# Substitutions in a nanobody against 6-phosphogluconolactonase

The target was 6-phosphogluconolactonase from Actinomycetes.

Target sequence: MTADPRVVVHPDKQSLADAAAARLVTALLDAQTRNPEAQVALTGGSMGSAIIASVLRTPGRSAVDWSRVRVWWGDERYLPAGDPDRNDTQNDEAGLSALGLDPAKVHRVAGPDASDTAEASAQAYGESIREHGQKAWDVVLFGVGPDGHVASLFPHHPAQREADAIAVAVHDSPKPPPDRVSLTFECFERSHEVWFLVAGSDKAEAVAAALAPGAHRWDVPAAGPRGTDATLWLVDADAASALG

Starting nanobody: QVQLVESGGGLVQPGGSLRLSCAASGFPFSLINMNWVRQPPGKGLEWVSDINSGGDYTTYADSVEGRFTIIRDNDKKMVYLQMTSLKTEDTAVYYCARGWKIIRGGKIYLFIDYEGQGTQVTVSS

All structures and effects on binding were predicted by computer, and none was measured.

1. Once Y to K at position 57 and F to D at position 111 were made in the starting nanobody (numbered sequentially), the predicted interaction was severely undermined. In that first template, Y57 had rested on target K175 and P176, and F111 on target P158. Aromatic rings suit proline's nonpolar surface, which charged groups probably covered poorly, but this mutant could not separate the substitutions.

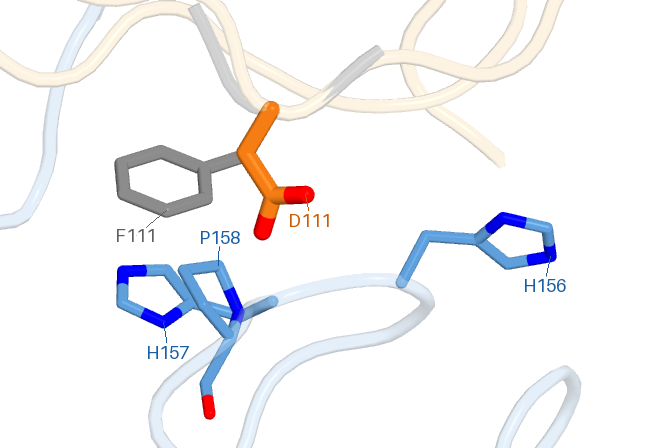
F to D at position 111, overlaid on the template's pose, with the old side chain gray, the new one orange and target H156, H157 and P158 blue. In every panel, a dashed line is a polar contact in that particular model; the discussion ignores those that don't recur across predictions.

2. Engineered into the template alone, Y to K at position 57 greatly loosened predicted binding. The mutant could not be placed reliably on the target. Lysine removed the ring that had lain against target K175 and P176, and may also have brought a repelling positive charge close to K175.

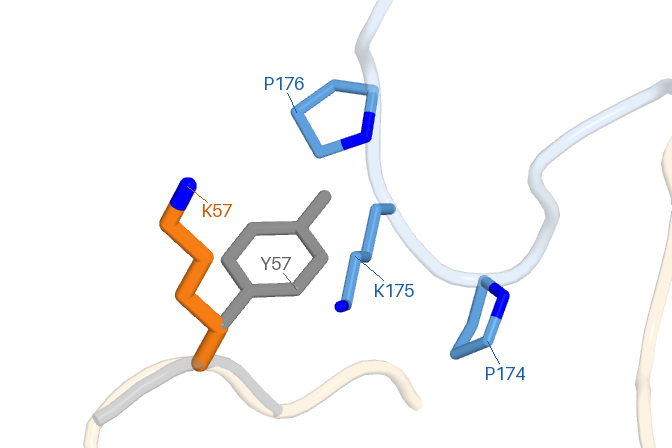
Y to K at position 57, overlaid on the template's pose beside target P174, K175 and P176.

3. Should the binder carry D to Y at position 50 and R to Y at position 98, the prediction went, its affinity would fall steeply. D50 had no lasting contact, whereas R98 had leaned on and hydrogen-bonded to target H156 and formed a salt bridge with target D219. Tyrosine could not replace that charge pairing, a plausible cause, though position 50 may have contributed.

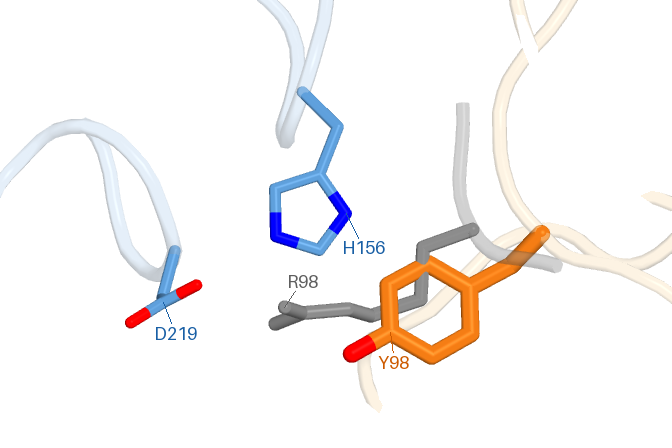
R to Y at position 98, with target H156 and D219.

4. R to Y at position 104 with D to W at position 113 was flagged for a large predicted affinity loss. R104 had made a salt bridge to target E119 and both packed against and hydrogen-bonded to target H171, while D113 only grazed target H156 and W218. Either losing the arginine or adding a bulky tryptophan could have been responsible.

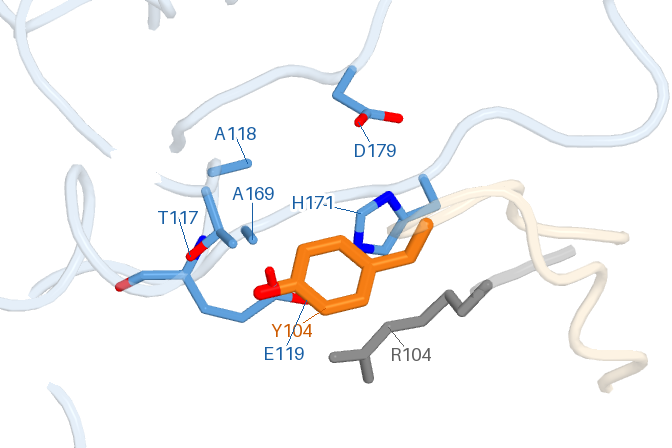
R to Y at position 104, overlaid on the template's pose near target E119, H171 and D179.

5. The sequence containing I to F at position 102 and K to G at position 107 was predicted to bind more loosely. I102 had sat against target H171, and K107 had no regular partner on the target. No dependable binding arrangement emerged, so a poor fit for the larger ring and a change in loop flexibility from glycine both remained possible.

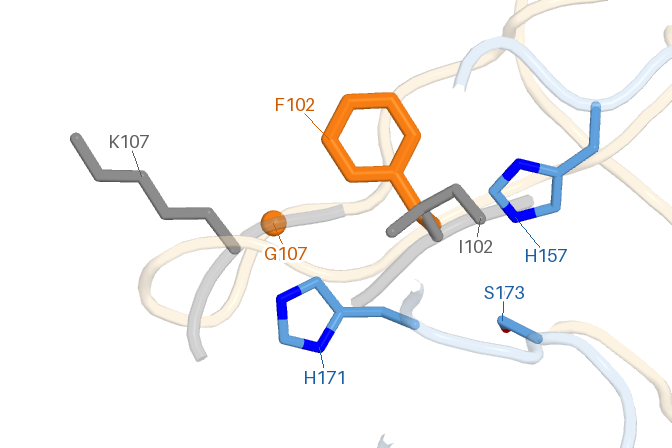
I to F at position 102 and K to G at position 107, overlaid on the template's pose near target H157, H171 and S173.

6. With Y to V at position 57 in place, predicted binding fell, though less than with lysine. Valine is nonpolar but probably too short to cover target K175 and P176 as tyrosine had. The milder loss fitted the idea that removing the ring was costly and adding positive charge cost more.

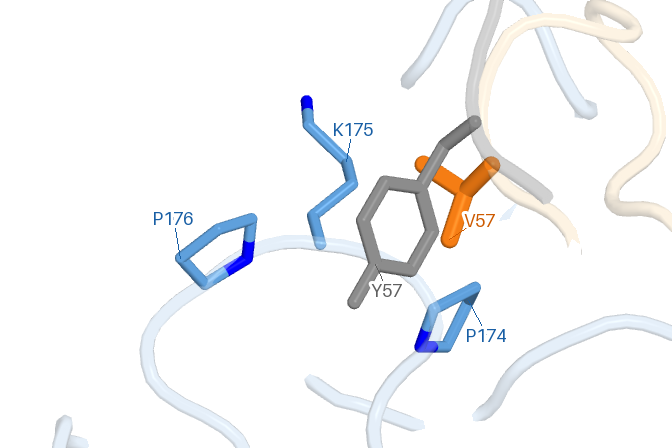
Y to V at position 57, with target P174, K175 and P176.

7. Once L to K at position 31 and Y to L at position 57 were made, the modelled interaction was undermined. L31 had nestled among target D147, E205, A206 and V220. Lysine might seem suited to those acidic neighbours, but leucine's contacts had been packing contacts. Any new attraction apparently failed to offset the changes to packing there and at position 57.

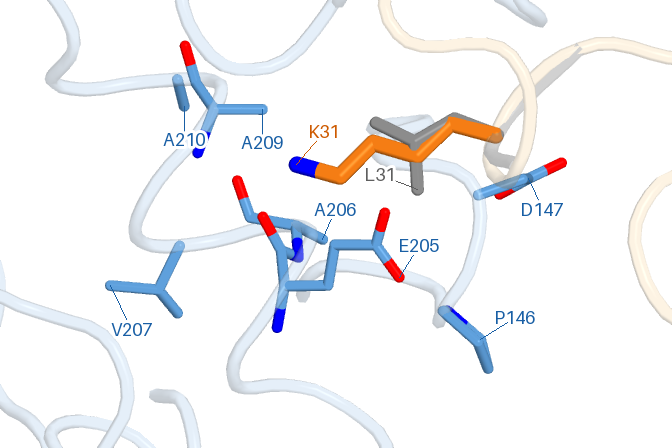
L to K at position 31, overlaid on the template's pose near target D147, E205 and A206.

8. Engineered into the template, N to D at position 33 and R to S at position 98 sharply loosened predicted binding. N33 had only brushed target P174. Serine was presumably too short to reach R98's partners, target H156 and D219. Both mutants lacking R98 thus fared very badly, although each carried a second substitution.

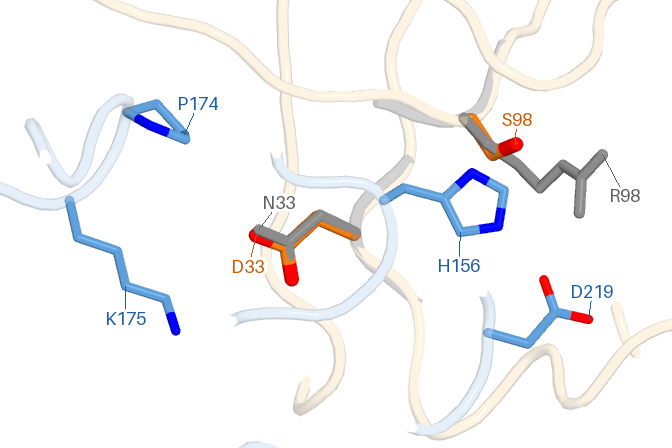
R to S at position 98 and N to D at position 33, overlaid on the template's pose near target H156, P174, K175 and D219.

9. If the binder carried W to R at position 100, its affinity was expected to drop a long way. W100 had lain against target F154, H157, S173 and P174 and hydrogen-bonded to the backbone of target P155. Arginine can also donate hydrogen bonds, but its flexible, charged side chain probably could not fill the space of the broad, rigid indole ring.

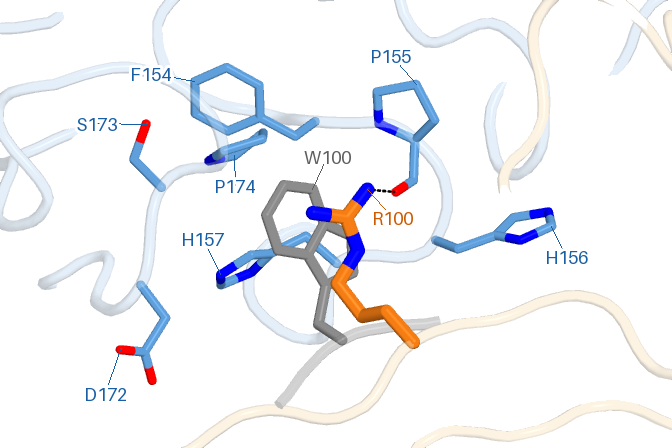
W to R at position 100, with target F154, P155, H157, S173 and P174.

10. I to F at position 102, on its own, drew a flag for a large loss of predicted affinity. The spot beside target H171 apparently suited compact isoleucine better than an aromatic ring. The loss was greater than in mutant 5, hinting that glycine at binder position 107 had softened it, though the contacts did not show how.

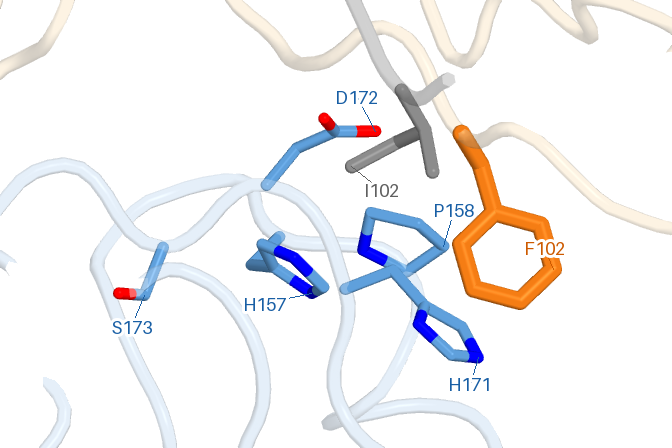
I to F at position 102, with target H157, P158 and H171.

11. The sequence containing I to R at position 103 was predicted to bind far more tightly, and it became the template. I103 had only skimmed target S173, and the arginine made no consistent target contact in this model, so the contacts did not explain the gain.

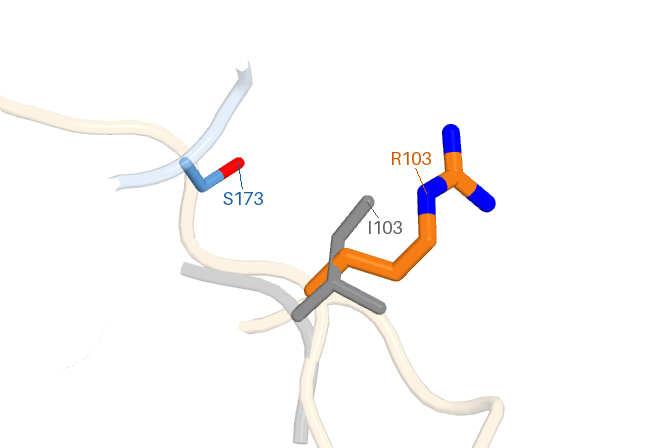
I to R at position 103, with target S173.

12. With N to L at position 33 and I to L at position 112 in place, predicted binding rose, and both joined R103 in the template. L33 lightly touched target P174, where asparagine had no stable contact in the preceding template, and position 112 had none before or after. Elsewhere, Y57 regained packing with target P176, W100 added target D172, and F111 added target W218. I32 lost its packing and R98 its salt bridge with target D219, and R104 lost its bridge to target E119. The pair may have resettled the binding loops, but neither could be credited alone.

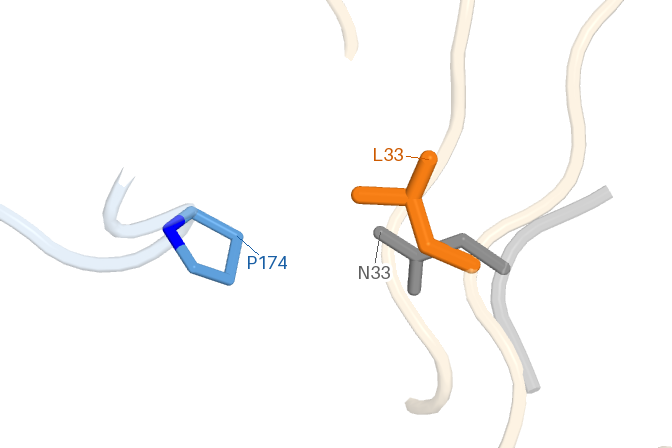
N to L at position 33, with target P174.

13. Once Y to K at position 57 was made in this updated template, the predicted interaction was badly undermined. The tyrosine had by now spanned target P174, K175 and P176. As in mutant 2, lysine seemed a poor match for a positive residue flanked by prolines, and the gains elsewhere did not compensate.

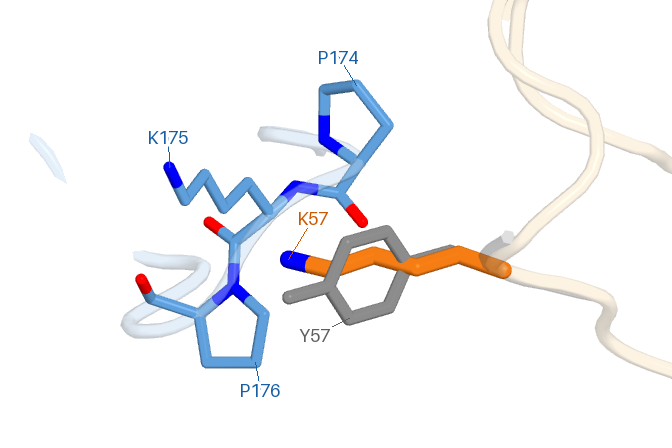
Y to K at position 57, overlaid on the updated template's pose beside target P174, K175 and P176.

14. Built into the template together, L to F at position 31 and S to D at position 53 greatly loosened computed binding. L31 had fitted against target D147, E205 and V220, and S53 had just reached target D147. Phenylalanine may have crowded its site, or the new aspartate may have been repelled by D147, but there was no trustworthy structure to decide between them.

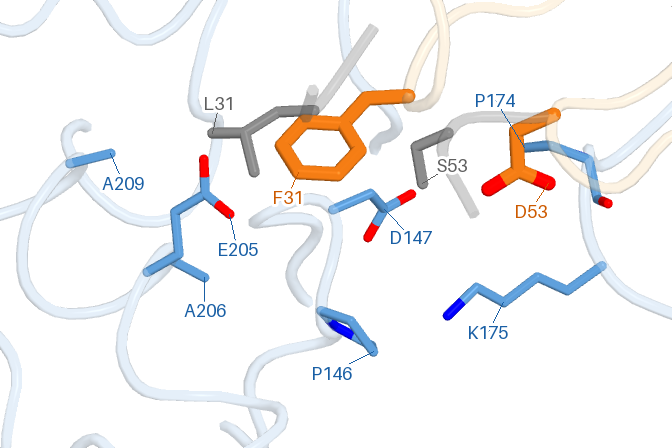
L to F at position 31 and S to D at position 53, with target D147, K175, E205 and A206.

15. Should the binder carry R to Y at position 103 and D to L at position 113, its affinity was expected to fall sharply. In the current template, unlike in mutant 11, R103 lay against target H171, made a backbone hydrogen bond to target D172 and formed a salt bridge with target D179. D113 only grazed target H156. Losing the arginine therefore seemed the likelier cause, though it was not tested alone.

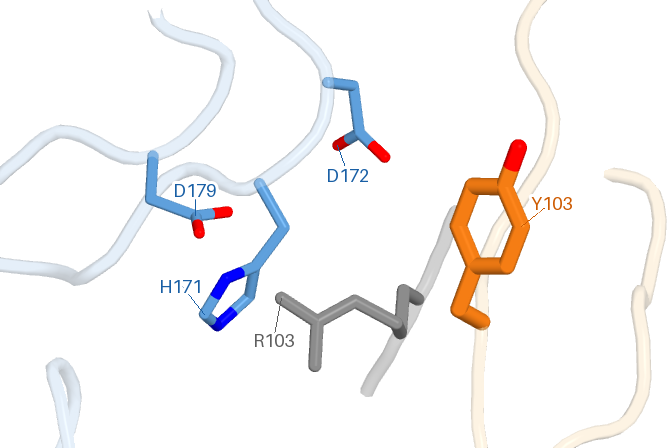
R to Y at position 103, overlaid on the template's pose near target H171, D172 and D179.

16. L to Y at position 31 was flagged for a steep drop in predicted affinity. Leucine had tucked against target D147, E205 and V220, whereas the mutant found no convincing placement. Together with mutant 14, this suggested that the site had too little room for an aromatic ring.

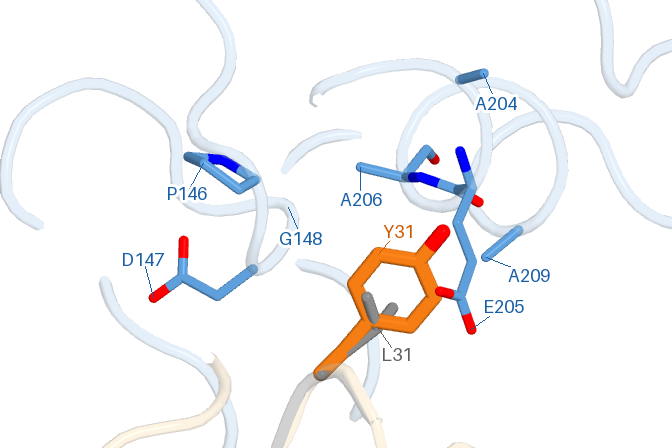
L to Y at position 31, overlaid on the template's pose near target P146, D147, E205 and A206.

17. The sequence containing F to L at position 111 was predicted to bind more loosely. Leucine kept the contact with target P158 but lost the one with target W218. Binder N52 gained a hydrogen bond to the backbone of target P174, but P28 came off target D219, L31 came off target V220, and R103 lost its backbone hydrogen bond to target D172. The larger ring probably helped seat the whole binder, and the template kept it.

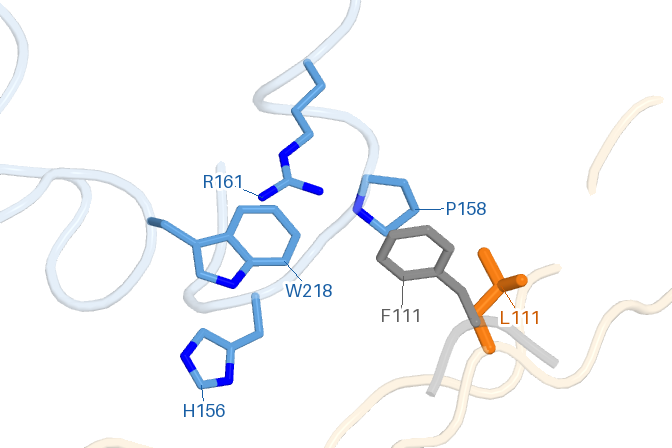
F to L at position 111, with target H156, P158, R161 and W218.

The best design was mutant 12, carrying I to R at position 103, N to L at position 33 and I to L at position 112. Its predicted binding was far better than that of the starting nanobody, and its interface was modelled with moderate confidence.

Final sequence: QVQLVESGGGLVQPGGSLRLSCAASGFPFSLILMNWVRQPPGKGLEWVSDINSGGDYTTYADSVEGRFTIIRDNDKKMVYLQMTSLKTEDTAVYYCARGWKIRRGGKIYLFLDYEGQGTQVTVSS

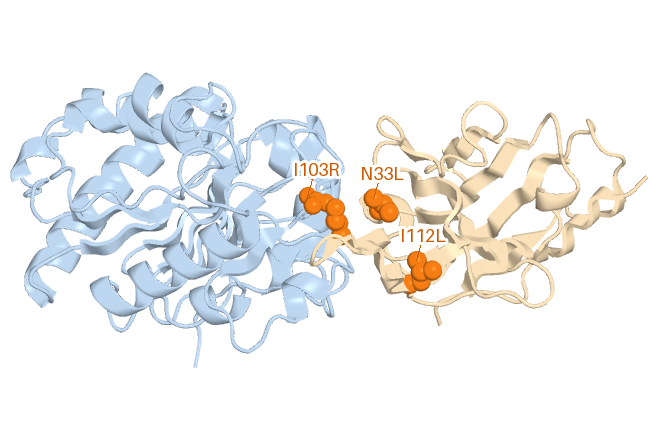
The final complex, with the target pale blue, the binder pale orange and the side chains that differ from the start as orange spheres.

The predictions favored a binder that laid aromatic rings on the target's proline-rich loops: Y57 along target P174 to P176, W100 among target F154, H157, D172 and P174 with a hydrogen bond to the P155 backbone, and F111 against target P158 and W218. They favored smaller aliphatic side chains at L31, against target D147, E205 and V220, and at I102, which finished beside target H157 and P158. Binder P28 also rested on target D219, and S30 hydrogen-bonded to target E205.

Arginine was favored near the target's histidines and acidic residues, most clearly at position 103, which ended up paired with target D179. R98, on target H156, and R104, finally paired with target E162, also looked worth keeping, as did the leucines at 33 and 112, although that evidence came only from double substitutions. The predictions argued against lysine or a smaller aliphatic residue at binder position 57, arginine at 100, leucine at 111, and aromatic bulk at 31 or 102.